# Side-chain swaps in a nanobody against a CRM domain

The starting design was a 122-residue nanobody modelled against a CRM domain-containing protein.

Target sequence: MLTGKQKRFLRAEAHHLTPIFQVGKGGVNENMITQIKEALEVRELIKVAILQNNNDDKHQVAEDLAAGAGAELVQLIGHTVVLYKESRENKTIKLP

Starting nanobody: QVQLVESGGGLVQAGGSLRLSCAASGSTISGYIMGWYRQAPGKQRELVAVIFGKGRTYYADSVEGRSTISSDNAKNTVYLQLSSLKPEDTAVYYCNAQRIKYTPRGGEYDYWGQGTQVTVSS

Predicted starting complex, target first:
Amino acid sequence: MLTGKQKRFLRAEAHHLTPIFQVGKGGVNENMITQIKEALEVRELIKVAILQNNNDDKHQVAEDLAAGAGAELVQLIGHTVVLYKESRENKTIKLP
Amino acid sequence: QVQLVESGGGLVQAGGSLRLSCAASGSTISGYIMGWYRQAPGKQRELVAVIFGKGRTYYADSVEGRSTISSDNAKNTVYLQLSSLKPEDTAVYYCNAQRIKYTPRGGEYDYWGQGTQVTVSS
Repeated sequence: MLTGKQKRFLRAEAHHLTPIFQVGKGGVNENMITQIKEALEVRELIKVAILQNNNDDKHQVAEDLAAGAGAELVQLIGHTVVLYKESRENKTIKLP
Repeated sequence: QVQLVESGGGLVQAGGSLRLSCAASGSTISGYIMGWYRQAPGKQRELVAVIFGKGRTYYADSVEGRSTISSDNAKNTVYLQLSSLKPEDTAVYYCNAQRIKYTPRGGEYDYWGQGTQVTVSS
């Protein structure tokens, strides 16, 4: 579990990230979750965009992404989700 | 600093194909998540394709099955092959590089090219 201080740190670091995944009208699916898991193992902190053509509740989308990937939900702001997961083999981010 | 230069855009008829190139300098692309994004007039920039790690790719639904992203580390270049082009693919296509490793001192993780125009006529 991330502390409040750790979440604020990750949010600041994520501010300039460009999304590398998108959730559209098809919603969250198993293939996307698998790819997100792989990306988190490489990078640890990623951003996912929720497209305007997605009709799902964005809070539910964010929770589904985090739960599916076994990741921490760092932030949902606007239509952007920030996820964190400590890498098993490529640890890079040093949390406060 | 990484510099990215896109090329290969142009005017093409619907159903045609184009290969976009993104030449990188200043650093090797192997340290970056490389991606293609596009922006049509009056619309927000959207993801097209990303390549991260050897063999790992992600495609937006709108281009899945009609696009291929690939890299050539020896030439320090990333490619986007687009086929079965449609008028709605008309946009400026941008190359993006995001540093894989977090570096507290380096604050810059995100580099963009100037873009290349793709116009698909009906």

Residues are numbered sequentially along each chain, not by an antibody scheme. The nanobody's framework and CDR2 lay along target Thr18 to Gln22, with CDR2 also reaching the helix bearing target Gln35, Glu38 and Ala39. CDR1 touched target Ile20 and Arg43, while CDR3 spread across target Glu13, Thr18, Val42, Arg43, Thr92 and Ile93.

All structures and binding effects here were computed, not measured. Each mutant was compared with the parent sequence, the best design up to that point.

## Y58N and Y102L

Binder Tyr58 in CDR2 packed against target Phe21 and hydrogen-bonded to the Gln22 backbone; Tyr102 in CDR3 bonded to target Glu13 and touched Ile93. Predicted affinity decreased. Asn58 bonded to the target's Ile20 backbone instead, and Leu102 only grazed Glu13. Either swap could have been responsible.

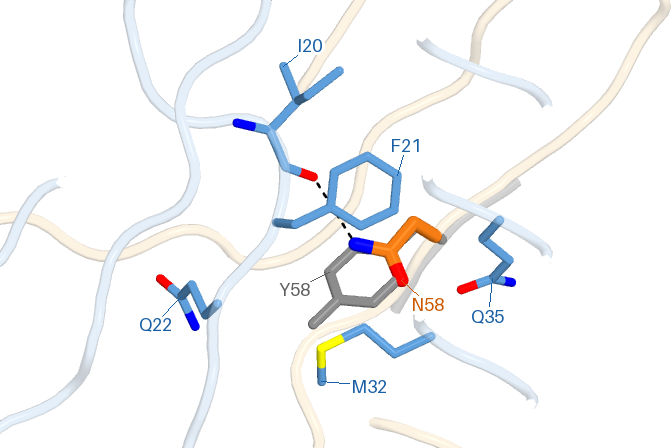
Y58N near target Ile20, Phe21 and Gln22, with the old side chain gray, the new one orange and target residues blue. The close-ups each come from a single predicted structure, whose polar contacts are dashed; the text follows the consensus of the predictions, so the two can differ.

## Y58S and D110N

Tyr58 was replaced along with CDR3's Asp110, which hydrogen-bonded to target Thr18. The mutant came out behind in the prediction. Asn110 kept that bond and added one to the target's His16 backbone, but Ser58 lost the Gln22 bond and CDR3 lost two to Arg43, perhaps outweighing the gain.

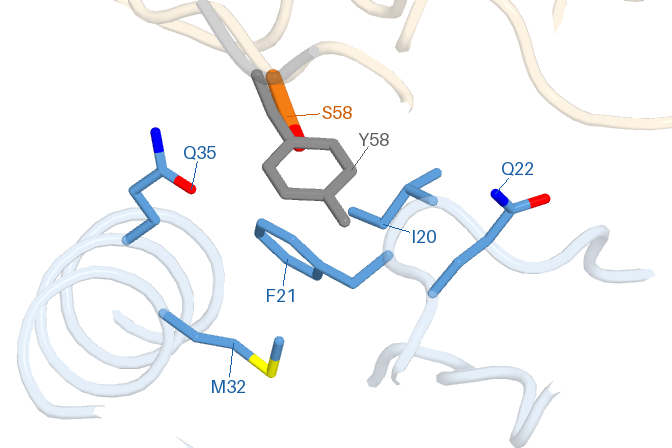
Y58S beside target Phe21 and Gln22.

## Y102L

This time Tyr102, the partner of target Glu13 and Ile93, changed alone. Predicted affinity increased, and the swap entered the parent sequence. Leu102 settled against target Arg43 and Leu45, whose aliphatic carbons probably suited a compact hydrophobic side chain. This implicated Y58N in the first mutant's decline.

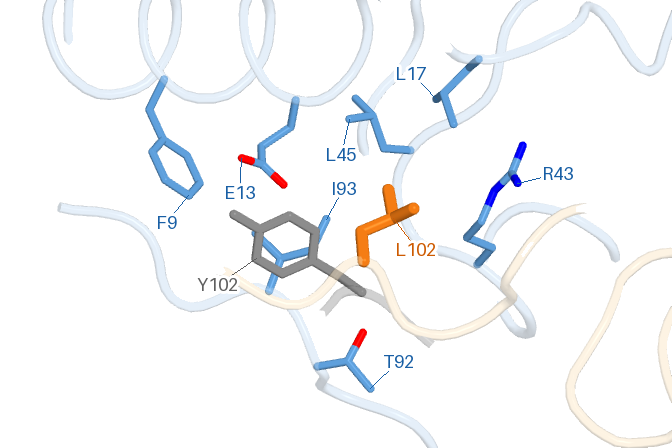
Y102L among target Glu13, Arg43, Leu45 and Ile93.

## V50L, Y58S and Y109S

Binder Val50 rested on target Ile20, Tyr58 held Phe21 and Gln22, and CDR3's Tyr109 now bonded to target Glu13 and touched His16. Predicted affinity decreased sharply. Leu50 still met target Ile20, Ser58 bonded to Gln35, and Ser109 made little contact. Binder Ile33 and Phe52 also lost packing, suggesting a disturbance beyond the swapped positions.

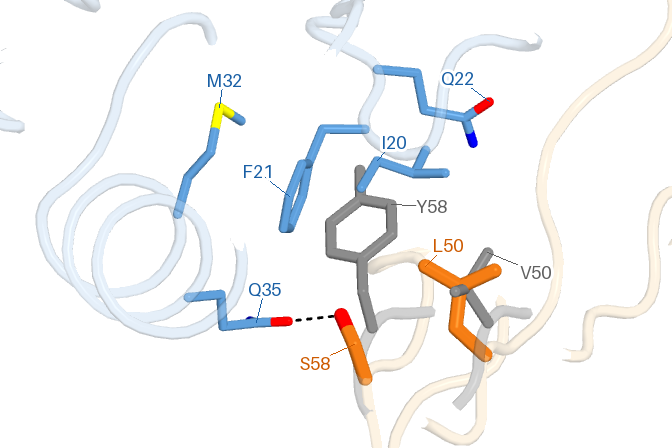
Y58S and V50L near target Ile20, Phe21 and Gln35.

## F52V, T57F and N96A

In CDR2, Phe52 covered target Phe21, Glu38 and Ala39, and Thr57's backbone bonded to target Gln35; CDR3's Asn96 brushed target Thr18. This combination came out far behind in the prediction. Val52 reached only Ala39, Phe57 lost the bond, and Ala96 had no lasting contact. The CDR2 losses seemed the likelier cause.

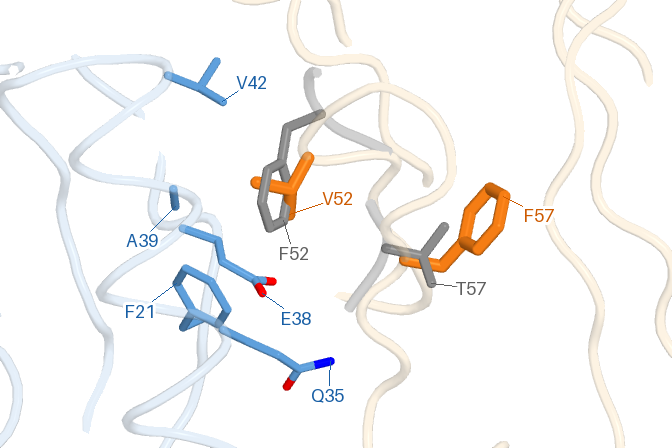
F52V and T57F facing target Phe21, Gln35 and Ala39.

## F52S, T57Q and I100V

The same two CDR2 residues changed alongside CDR3's Ile100, which leaned on target Val42. A large decrease in predicted affinity followed. The nanobody could not be placed reliably, so no contacts were available to explain it.

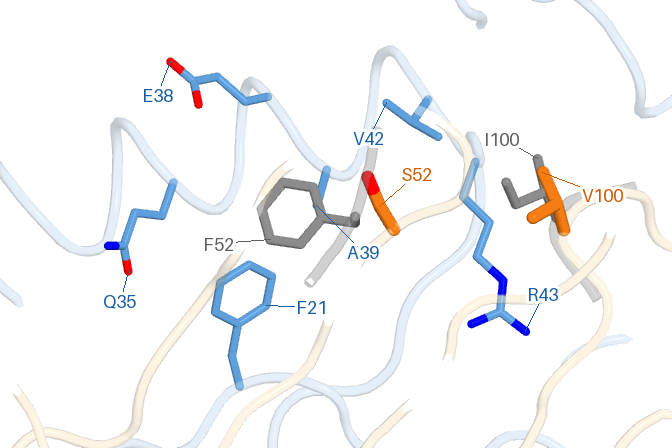
F52S and I100V with target Phe21, Ala39 and Val42.

## Y58I and L102F

Binder Tyr58 engaged target Phe21 and Gln22, while Leu102 lay against target Arg43 and Leu45. The pair came out behind in the prediction. Phe102 touched target Glu13, Leu17, Leu45 and Ile93, but Ile58, lacking a hydroxyl, lost the Gln22 bond. Reduced packing by binder Leu47 and Phe52 may have added to the cost.

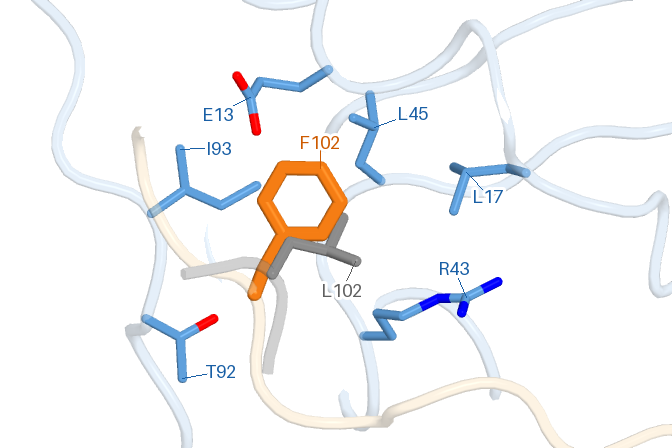
L102F among target Glu13, Leu17, Leu45 and Ile93.

## F52D

Only Phe52, the ring against target Phe21, Glu38 and Ala39, was exchanged. Predicted affinity decreased. Asp52 touched just target Val42. A short carboxylate probably covered this patch poorly, and may have been repelled by Glu38.

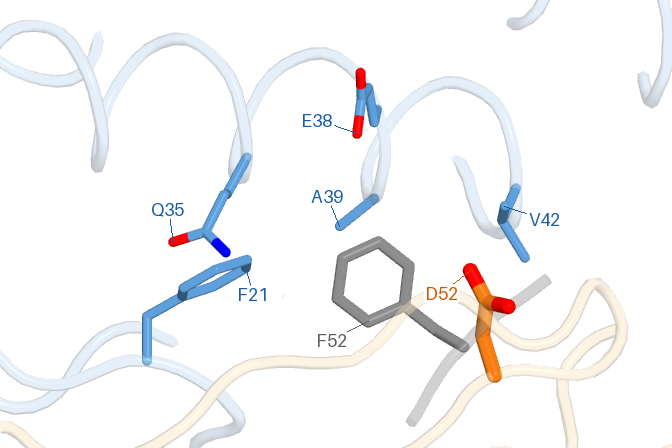
F52D near target Phe21, Glu38 and Val42.

## Y58R

Arginine replaced the tyrosine that held target Phe21 and Gln22. The prediction put this mutant far behind. Arg58 still touched Phe21 but lost the backbone bond, and binder Val50 and Phe52 shed contacts. The tyrosine apparently helped seat its neighbours too.

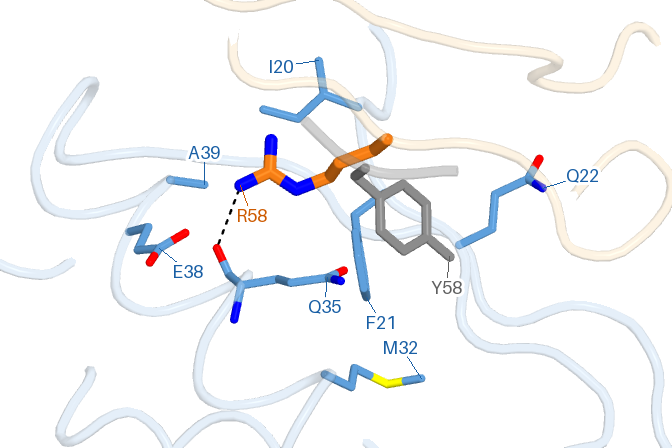
Y58R beside target Ile20, Phe21 and Gln22.

## I33L and F52Y

CDR1's Ile33 sat against target Ile20 and Arg43, and Phe52 against target Phe21, Glu38 and Ala39. The mutant came out ahead in the prediction, and both swaps were carried forward. Leu33 kept the same partners. Tyr52 preserved the ring's packing, reached target Gln35 and hydrogen-bonded to Glu38. Its hydroxyl was a plausible source of the gain, though neither swap was tested alone.

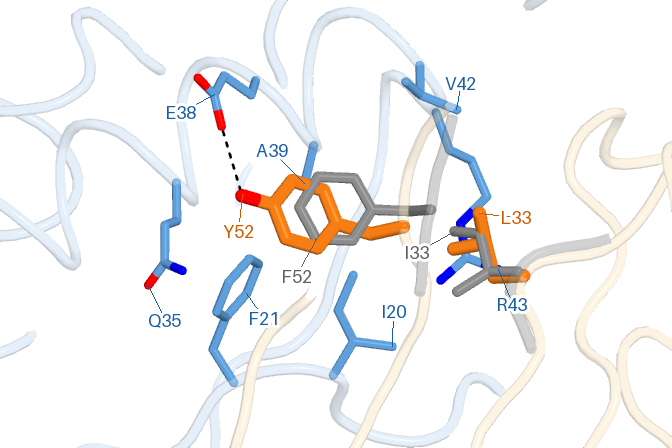
F52Y and I33L with target Ile20, Phe21, Glu38 and Arg43.

## L33R

Binder Leu33, touching target Ile20 and Arg43, became arginine. Predicted affinity decreased steeply, and no dependable binding arrangement emerged. A long, positive side chain was probably ill suited to a site between a hydrophobic residue and another arginine.

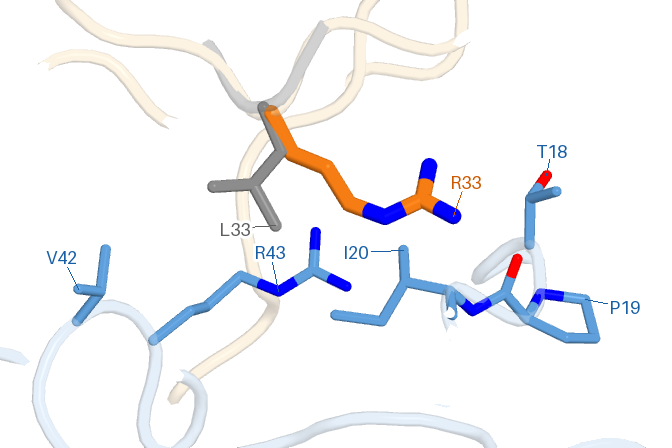
L33R laid onto the earlier design's pose, near target Ile20 and Arg43.

## R56Y

Arg56 in CDR2 lay against target Glu38. With tyrosine there, the mutant came out far behind in the prediction. Tyr56 scarcely reached target Glu38 and Val42, while binder Tyr52 lost its Glu38 bond and Phe21 packing. Removing a positive charge beside the glutamate may have unsettled the loop.

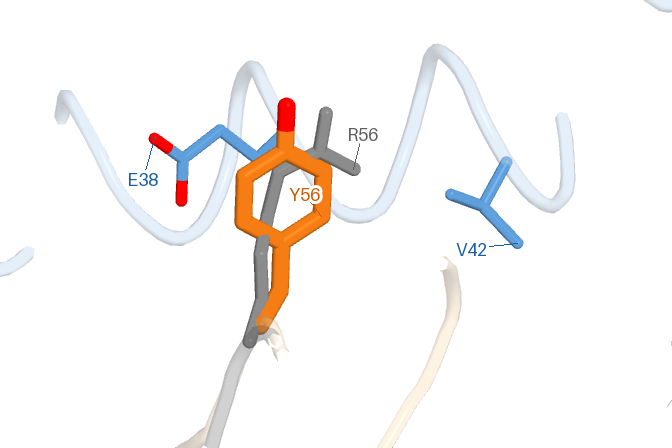
R56Y beside target Glu38 and Val42.

## Y58K

Lysine took the place of Tyr58 at target Phe21 and Gln22. Predicted affinity decreased greatly. The complex could not be modelled with confidence, but as with arginine, a flexible cation seemed a poor substitute for a ring and hydroxyl.

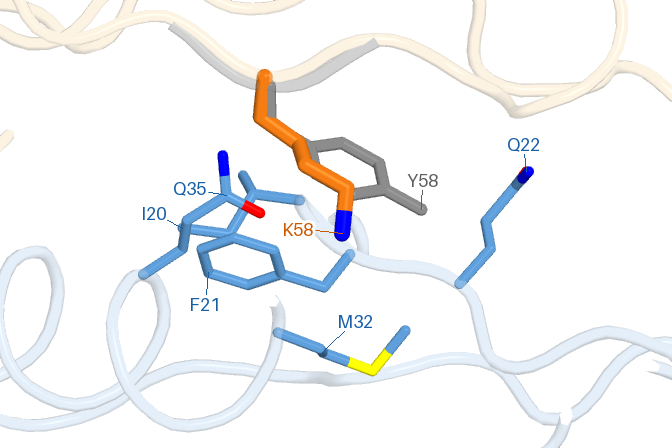
Y58K laid onto the earlier design's pose, near target Phe21 and Gln22.

## L33I, R56K and Y109D

In the parent sequence, Leu33 touched target Ile20 and Arg43, Arg56 met target Glu38, and Tyr109 bonded to target Glu13. Predicted affinity increased, and all three swaps were kept. The restored Ile33 had the same partners, and Lys56 formed a salt bridge with Glu38. Asp109 made no persistent contact, while binder Arg105's backbone bonded to Glu13. The salt bridge may have helped, but its contribution was not isolated.

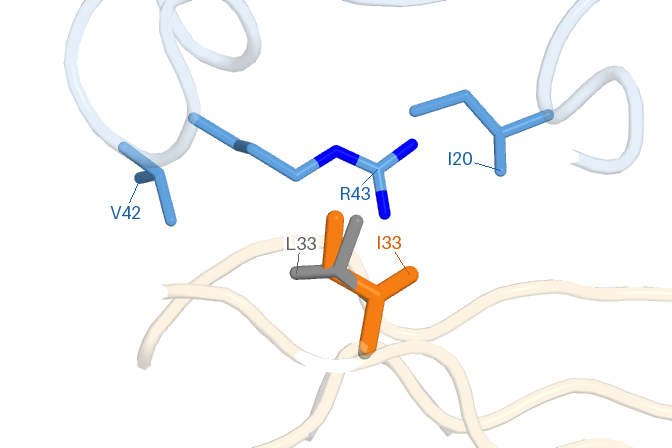
L33I near target Ile20, Val42 and Arg43.

## I100V

Binder Ile100, resting on target Val42, was shortened by one carbon. The mutant fell far behind in the prediction. Val100 met target Leu17 and Leu45 instead, and binder Gln98 and Arg99 lost their bonds to target Arg43. Isoleucine probably held CDR3 where those bonds could form.

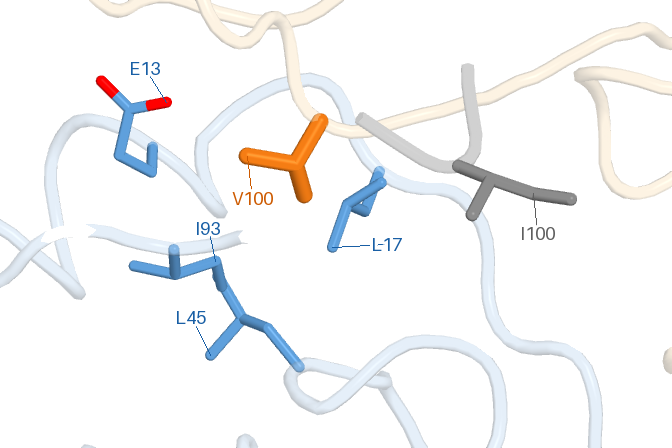
I100V near target Leu17 and Leu45, with the old binder laid onto the new pose.

## Y58S and D110H

Binder Tyr58 packed against target Phe21 and Gln22 and bonded to the latter's backbone; Asp110 bonded to target Thr18. There was a large decrease in predicted affinity. The nanobody shifted, with Ser58 keeping only Phe21 and His110 engaging target His16. CDR3 lost its Val42 contact and Arg43 bonds on the target, suggesting that both loops suffered.

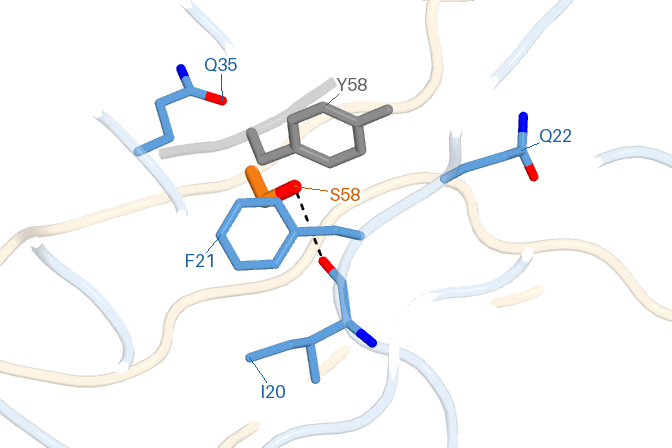
Y58S beside target Ile20, Phe21 and Gln22.

## The final design and what this target wants

The best design carried F52Y, R56K, Y102L and Y109D, and came out far ahead of the start in the prediction, with a confidently modelled interface.

Final nanobody: QVQLVESGGGLVQAGGSLRLSCAASGSTISGYIMGWYRQAPGKQRELVAVIYGKGKTYYADSVEGRSTISSDNAKNTVYLQLSSLKPEDTAVYYCNAQRIKLTPRGGEDDYWGQGTQVTVSS

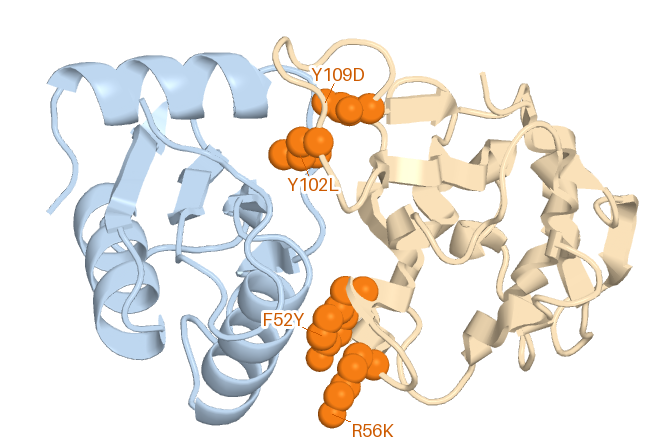
The final complex, with the target pale blue, the binder pale orange and side chains that differ from the start as orange spheres.

The predictions favored two binder tyrosines around target Phe21, each combining ring packing with a hydrogen bond: Tyr58 to the target's Gln22 backbone and Tyr52 to its Glu38. Every mutant lacking Tyr58, or an aromatic ring at 52, came out behind. A positive side chain at binder position 56 suited target Glu38.

Elsewhere, they favored aliphatic binder residues: isoleucine or leucine at 33 against target Ile20, isoleucine at 100 against target Val42, and leucine at 102 against target Arg43 and Leu45. The best design also kept CDR3's hydrogen bonds to target Thr18 and Arg43. By these predictions, the binder changes to avoid were a positive charge at 33 or 58, a small or acidic residue at 52, tyrosine at 56, and shortening Ile100.